# Nanobody variants against a bacterial nucleotidyltransferase domain protein

The nanobody covered a mixed surface on its target, a bacterial polymerase beta nucleotidyltransferase domain-containing protein. Strands and loops presented a cluster of aspartates beside hydrophobic side chains, while helices added aromatic and basic residues. All structures and binding effects described here were computed, not measured.

Target sequence: MLSDALQFSNELRNQISEALKPLHPDKVIIFGSHAWGQPTEDSDIDLYVVTQDDFVPSTWRQKRDIVRRISNQILDLRTRYPIDLLVHTRPMHREFIERRSSFARQIMSEGTRLL

Starting nanobody: EVQLVESGGGVVQPGGSLRLSCAASGFTLSEYPMYWYRQAAGIERELIASIKRTGRTFYVKSVKGRFTISRDNSENTMYLQMNSLRAEDTGLYYCAKQLEYFYYTGYPYSLSDLYWGQGTLVTVSS

Structure prediction before any mutation:
């Protein structure tokens, strides 16, 4: 019998994938303890989403609207699990990768890509 | 009149420990995602640890297991306990506050989305 944590993780990954698929994101990556740690039931779910947008948002309202679109698609999951989002447009993602921070490298090399 | 004042930096030998403090004023620290960044010479600031509004934490791989972020809400102060320090931990350490409030994200879009303290210097050398 597989552990409850393994079954939970697989079901969670499927639910996230199915919820976000209609938005056609370029990338959906789970990171943090659910990707490179030993998650518990109380562990945050850390998601990195790259949208299809080709602009760099210049106002707070533009940034909020981009994140809100993703957050609304996973509202049911957010009511059941602590989810933290990092959401980038395509040009934001390119800049994030080009900076080569430890954070960016860890997400890209050790994260679990769902879409 | 938001202010963030870091303290606790200094010179320490490899394997040593330091505790950094970030005293906040002008806002309630626990209502915002808060961050520790470090900047080594010739490199851009990079995230090393965060604490979310819920109290949950995140660490980059290079510090996980050695550093602990925490906060004391009654003192409106965030801390970074740094153990098993290495030469590559040398740098200027900043605490940072999210400028705009993202209820459903604990990560900034860019460095310009953060309010910064002035930094405290940590030097790890023998």
């Amino acid at each position: 019998m597989l552990s409850d944590a393994l079954q939970f993780s697989n079901e969670l990954r499927n639910q996230i994938s199915e919820a976000l698929k209609p938005l056609h994101p370029d990338k959906v990556i789970i990171f943090g303890s659910h990707a490179w740690g030993q998650p518990t039931e109380d562990s945050d779910i850390d998601l990195y989403v790259v949208t299809q947008d080709d602009f760099v948002p210049s106002t707070w309202r533009q940034k909020r609207d981009i994140v809100r679109r993703i957050s609304n698609q996973i509202l049911d999951l957010r009511t059941r699990y602590p989810i933290d989002l990092l959401v980038h447009t395509r040009p934001m993602h390119r800049e994030f990768i080009e900076r080569r921070s430890s954070f960016a490298r860890q997400i890209m090399s050790e994260g679990t890509r769902l879409l | 009149e938001v202010q963030l004042v870091e303290s606790g930096g200094g010179v320490v030998q490899p394997g040593g420990s330091l505790r950094l403090s970030c005293a906040a004023s002008g806002f309630t620290l626990s209502e915002y995602p808060m961050y520790w960044y470090r900047q080594a010479a010739g490199i851009e600031r990079e995230l090393i640890a965060s604490i979310k509004r819920t109290g949950r934490t995140f660490y980059v791989k290079s510090v996980k297991g050695r550093f602990t972020i925490s906060r004391d809400n009654s003192e409106n102060t965030m801390y970074l306990q740094m153990n098993s320090l290495r030469a590559e931990d040398t740098g200027l350490y900043y605490c940072a506050k999210q400028l705009e409030y993202f209820y459903y994200t604990g990560y900034p879009y860019s460095l310009s989305d953060l309010y910064w303290g002035q930094g405290t210097l940590v030097t790890v050398s023998s």

Residues are numbered sequentially along each chain, not by an antibody scheme. Initially, the binder's CDR2 faced target Asp44, Asp46 and Asp84, its framework lay against the region from Arg99 to Glu110, and its CDR3 spanned Trp60, Val67 and the strand around Leu85. Each mutant was compared with its parent, the best design up to that point.

## Y104F/G106S

Y104F/G106S outperformed the starting design in silico and became the parent. Binder Phe104 kept the tyrosine's contacts with target Val67, Arg68 and Ser71, lost Arg78, and gained a main-chain hydrogen bond with Leu85. Where binder Gly106 had only grazed the strand, serine hydrogen-bonded to target Asp84 through both backbone and side chain. Better anchoring to the strand probably helped, though this mutant did not separate the edits.

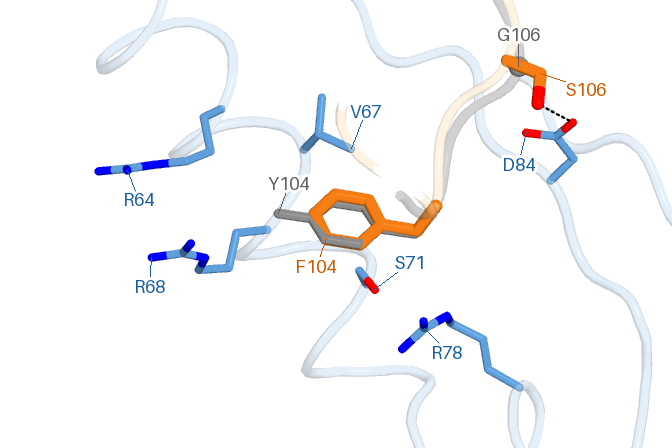
Y104F/G106S near target Val67, Arg68, Ser71, Arg78 and Asp84, with old side chains gray, new ones orange and target residues blue. Each close-up shows one of several predicted models, with close polar atoms joined by dashes; the text counts only contacts that most of the models share.

## P108L

P108L was computed to be unfavorable and was dropped. Both proline and leucine only brushed target Leu86, so the contacts offered no explanation. Proline's restricted backbone may have helped shape CDR3.

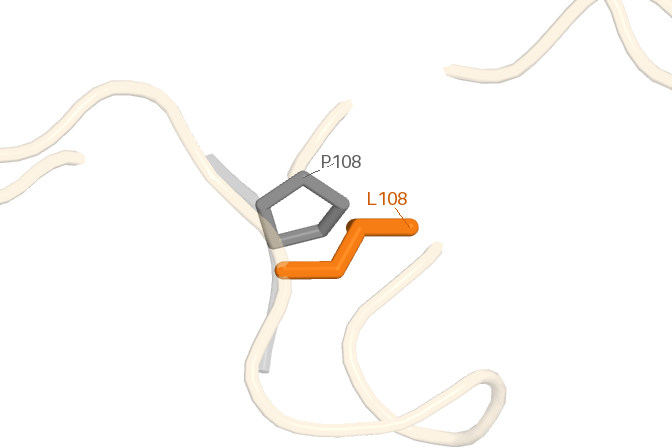
P108L, with no target residue close enough to be drawn.

## Y109V

The Y109V mutant outperformed its parent in silico and was carried forward. Binder Tyr109 had rested against target Lys63, Val67 and Met92, whereas valine retained only Met92. Nearby, binder Phe104 traded target Arg68 for Arg78, and binder Thr105 and Tyr107 each lost a strand contact. These losses did not explain the gain; perhaps a compact, beta-branched residue suited the loop better.

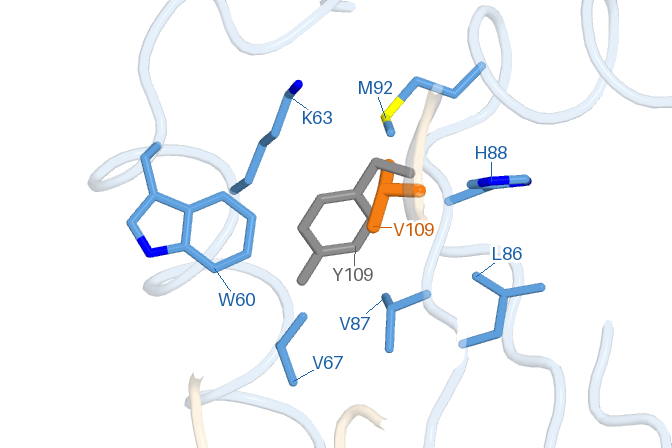
Y109V beside target Lys63, Val67, His88 and Met92.

## F102H/S106T

F102H/S106T underperformed in silico, leaving the parent in place. Binder His102 still touched target Trp60 and Arg64 but lost the phenylalanine's contact with Val67. Binder Thr106 preserved serine's hydrogen bonds to target Asp84 and added packing there. Either the more polar ring or the extra methyl group could have been responsible.

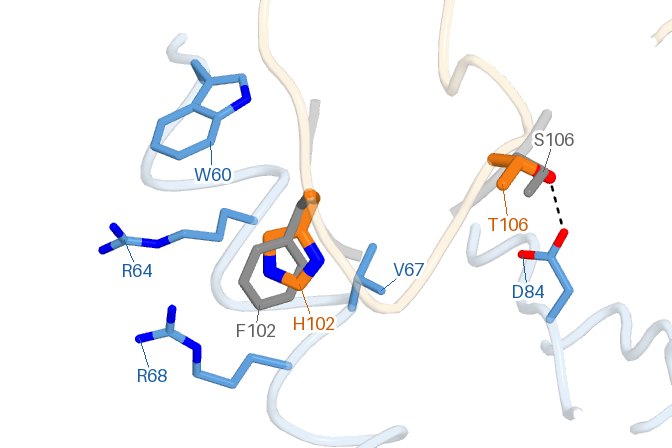
F102H/S106T with target Trp60, Arg64, Val67 and Asp84.

## R56K/Y103P

R56K/Y103P was computed to be favorable, and both edits were kept. Like arginine, binder Lys56 formed a salt bridge with target Asp44 and a hydrogen bond to the Asp42 backbone, although it packed less. Binder Pro103 met target Arg64, where tyrosine had lacked a stable partner. That contact or a stiffer loop may have helped, but neither edit was tested alone.

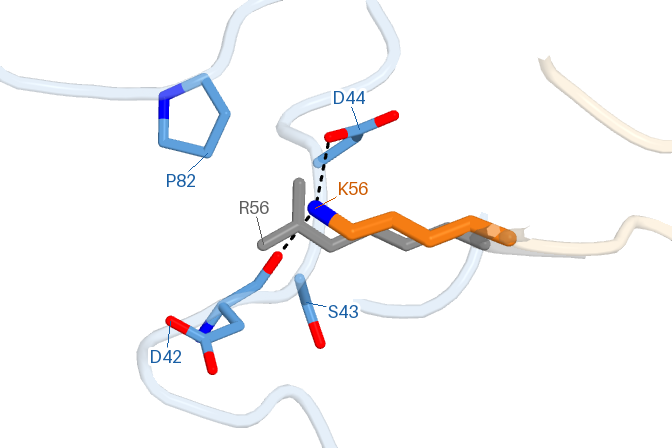
R56K beside target Asp42, Ser43, Asp44 and Pro82.

## F104Y

Restoring tyrosine with F104Y was computed to be neutral, so phenylalanine stayed. Both rings lay against target Val67, Arg68, Ser71 and Arg78, and the main-chain bond to Leu85 persisted. The hydroxyl apparently added little.

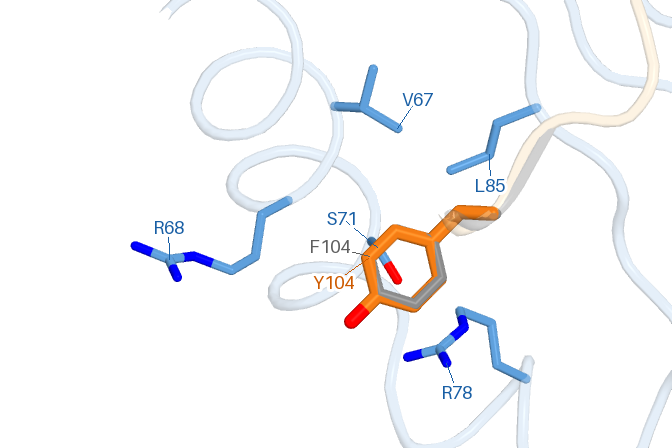
F104Y among target Val67, Arg68, Ser71, Arg78 and Leu85.

## E100F/Y107I

E100F/Y107I underperformed by a wide margin in silico and was discarded. Binder residue 100 touched target Trp60 as either glutamate or phenylalanine. Binder Ile107 retained target Phe31, Leu86 and Phe103, but lost tyrosine's packing against Asp46 and Asp84 and its hydrogen bond to Asp46. Losing a residue suited to both hydrophobic and acidic neighbors was a plausible cause, although the pairing left this uncertain.

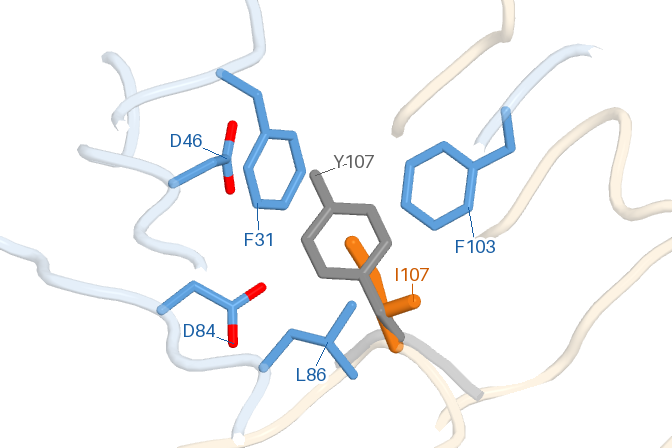
Y107I with target Phe31, Asp46, Asp84, Leu86 and Phe103.

## S106Y

S106Y was computed to be strongly unfavorable and was not kept. Tyrosine leaned against target Asp84 without either of serine's hydrogen bonds. The salt bridge from binder Lys52 to target Asp46 also disappeared, as did the bond from binder Thr105 to the target's Leu85 backbone. The ring was probably too bulky for this polar site.

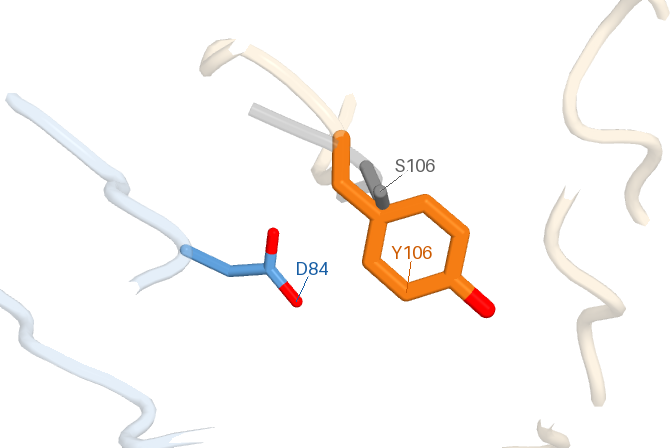
S106Y next to target Asp84.

## Y101F/F104I

The Y101F/F104I mutant roughly matched the parent in silico and did not replace it. Binder residue 101 lost its backbone hydrogen bond to target Trp60, leaving only a glancing contact. Binder Ile104 gave up target Val67, Arg68 and Ser71, but packed against Arg78 and Leu85 and retained the main-chain bond. An aromatic ring at 104 appeared dispensable.

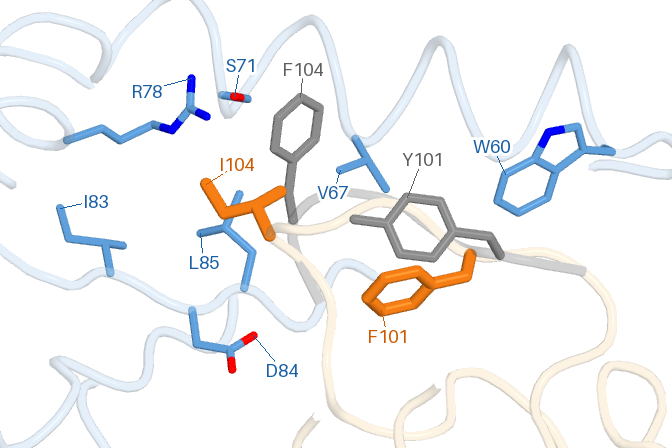
Y101F/F104I near target Trp60, Val67, Arg78 and Leu85.

## V109Y

The reversion V109Y underperformed in silico, and valine remained. Tyrosine regained target Lys63, Val67 and Met92, but lacked the backbone hydrogen bond that valine made to target His88 in this parent. Binder Phe104 also lost target Val67 and Arg68, suggesting that the larger residue disturbed the seating of the loop.

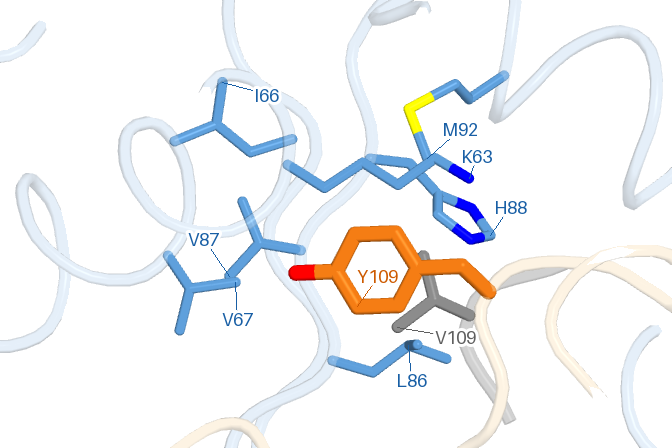
V109Y among target Lys63, Val67, His88 and Met92.

## S106K

In silico, S106K greatly underperformed the parent and was rejected. Lysine formed salt bridges with target Asp44 and Asp46 but gave up serine's hydrogen bonds to Asp84, while binder Lys52 lost its own bridge to Asp46. Complementary charge apparently could not replace the small residue's bonding, and the two lysines may have competed.

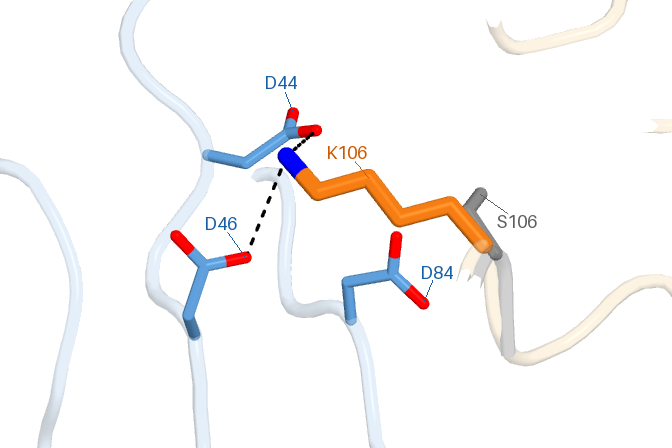
S106K facing target Asp44, Asp46 and Asp84.

## Y101E/F104Y

Y101E/F104Y was computed to make little difference, and neither edit was retained. Binder Glu101 preserved the backbone hydrogen bond to target Trp60, an interaction that requires no aromatic ring. Binder Tyr104 lost target Arg78 but kept phenylalanine's other contacts, including the bond to Leu85.

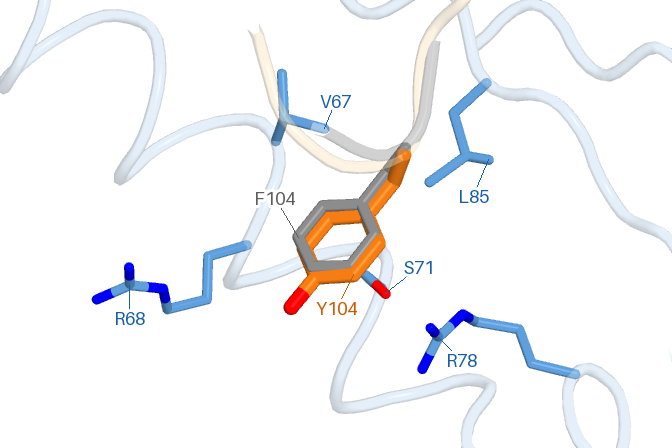
F104Y with target Val67, Arg68, Ser71, Arg78 and Leu85.

## Q98P

Q98P was computed to be favorable and gave the new parent. Neither glutamine nor proline made a lasting contact with the target. Elsewhere, binder Lys56 gained packing against target Asp44, while binder Phe104 lost target Arg68 and binder Thr105 lost its bond to target Leu85. These shifts did not clearly account for the result; proline may have constrained the base of CDR3 in a useful shape.

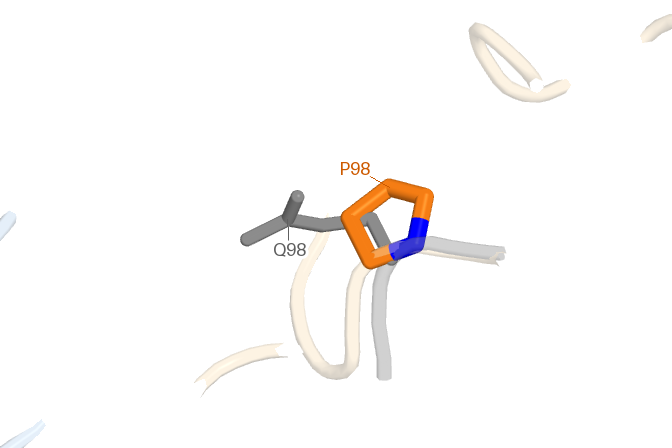
Q98P, with no target residue near enough to appear.

## F104G

F104G performed about as well as the parent in silico and was not adopted. In this parent, binder Phe104 packed only against target Arg78. Glycine lost that contact but preserved the main-chain bond with target Leu85, suggesting that the backbone mattered more here than the side chain.

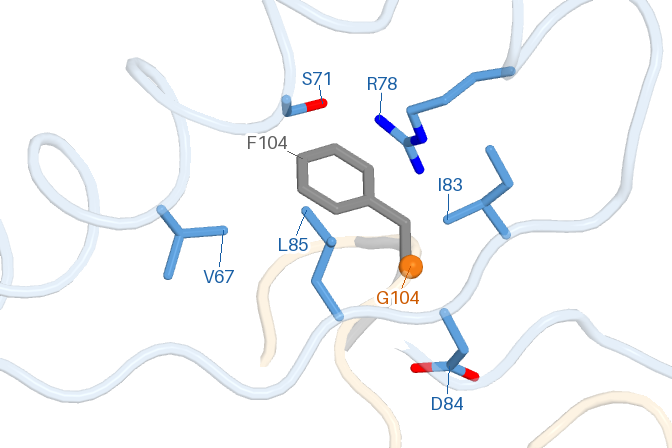
F104G near target Val67, Ser71, Arg78 and Leu85.

## E100I

The computed effect of E100I was neutral, so glutamate stayed. Both residues lay against target Trp60. That contact apparently neither needed a negative charge nor benefited from a more hydrophobic partner.

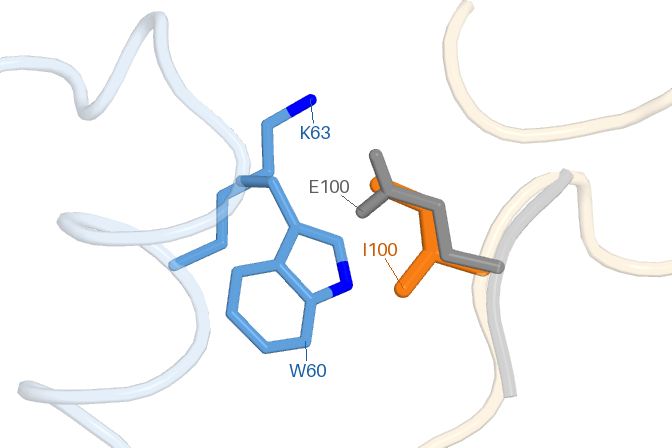
E100I beside target Trp60 and Lys63.

## K52A/P108D

K52A/P108D was computed to be highly unfavorable and was set aside. Alanine removed the salt bridges from binder Lys52 to target Asp44, Asp46 and Asp84, although binder Lys56 picked up Asp46. Binder Asp108 paired with target Lys63, where proline had only skimmed Leu86, and binder Val109 lost its bond to target His88. Poorer charge compensation, loss of the proline, or both could have caused the decline.

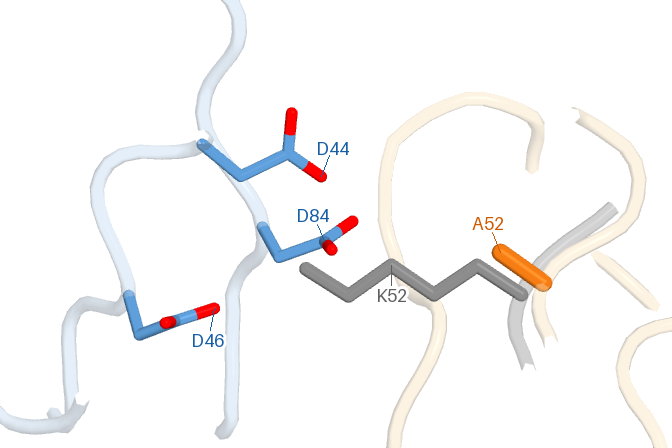
K52A opposite target Asp44, Asp46 and Asp84.

## T105Y

The T105Y mutant markedly underperformed in silico, and threonine was retained. Binder Thr105 had touched only target Val67; tyrosine added Leu85, Leu86 and Val87, plus a backbone hydrogen bond to Asp84. The richer contacts did not explain the outcome, though accommodating a large ring against the strand may have strained the loop.

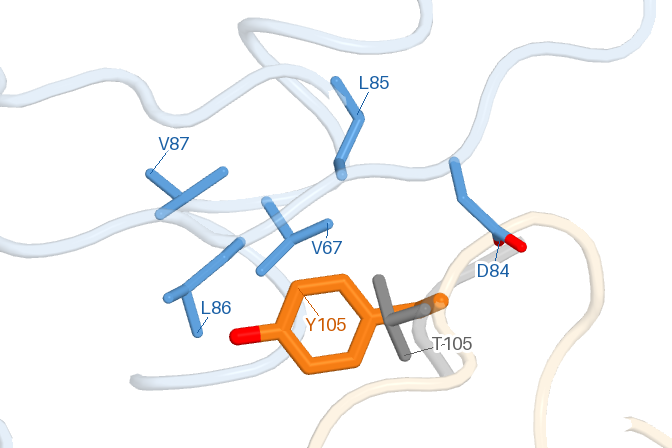
T105Y along target Val67, Asp84, Leu85, Leu86 and Val87.

## R56K/Q98P/Y103P/Y104F/G106S/Y109V

The best design carried these six edits. It far outperformed the starting nanobody in silico, and its interface was predicted with confidence.

Final nanobody: EVQLVESGGGVVQPGGSLRLSCAASGFTLSEYPMYWYRQAAGIERELIASIKRTGKTFYVKSVKGRFTISRDNSENTMYLQMNSLRAEDTGLYYCAKPLEYFPFTSYPVSLSDLYWGQGTLVTVSS

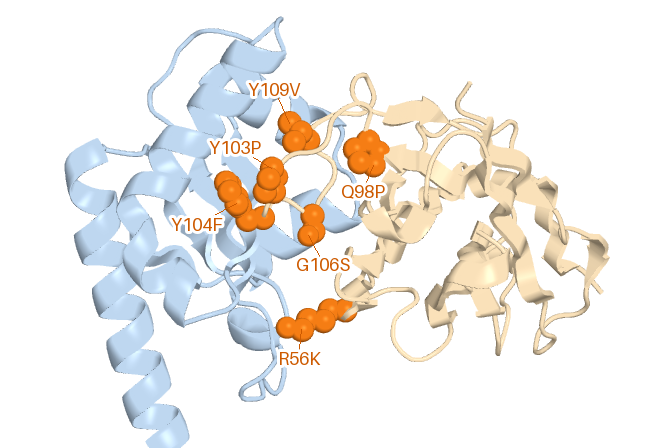
The final complex, with the target pale blue, the binder pale orange and side chains that differ from the start as orange spheres.

## What the predictions favored

At the target's acidic cluster, the predictions favored a small hydrogen-bonding residue at binder position 106. Serine engaged target Asp84, whereas tyrosine and lysine fared far worse. Because reverting position 104 was neutral, Ser106 probably supplied the first gain. The best design also met the aspartates with binder Lys52, Lys56 and the hydroxyl of Tyr107, although these positions were edited only in pairs.

Along the target strand, the preferred arrangement used backbone hydrogen bonds from binder residues 104 and 109 to target Leu85 and His88, with compact side chains at binder Thr105 and Val109. Proline was favored at binder positions 98 and 108, and possibly 103, perhaps for loop shape. Binder positions 100, 101 and especially 104 tolerated substitution.

Binder Phe102 covered target Trp60, and binder Leu47, Phe58 and Val60 gave target Phe103 hydrophobic partners. Binder Glu44, Lys61 and Asp113 paired with target Arg99, Glu110 and Lys63, respectively. Of these binder residues only Phe102 was edited, and never alone, so their importance remained unsettled.

Overall, the predictions favored keeping positive charge at the aspartates and the CDR3 backbone bonded to the strand, while avoiding bulky side chains at binder positions 105, 106 and 109, even where they added contacts.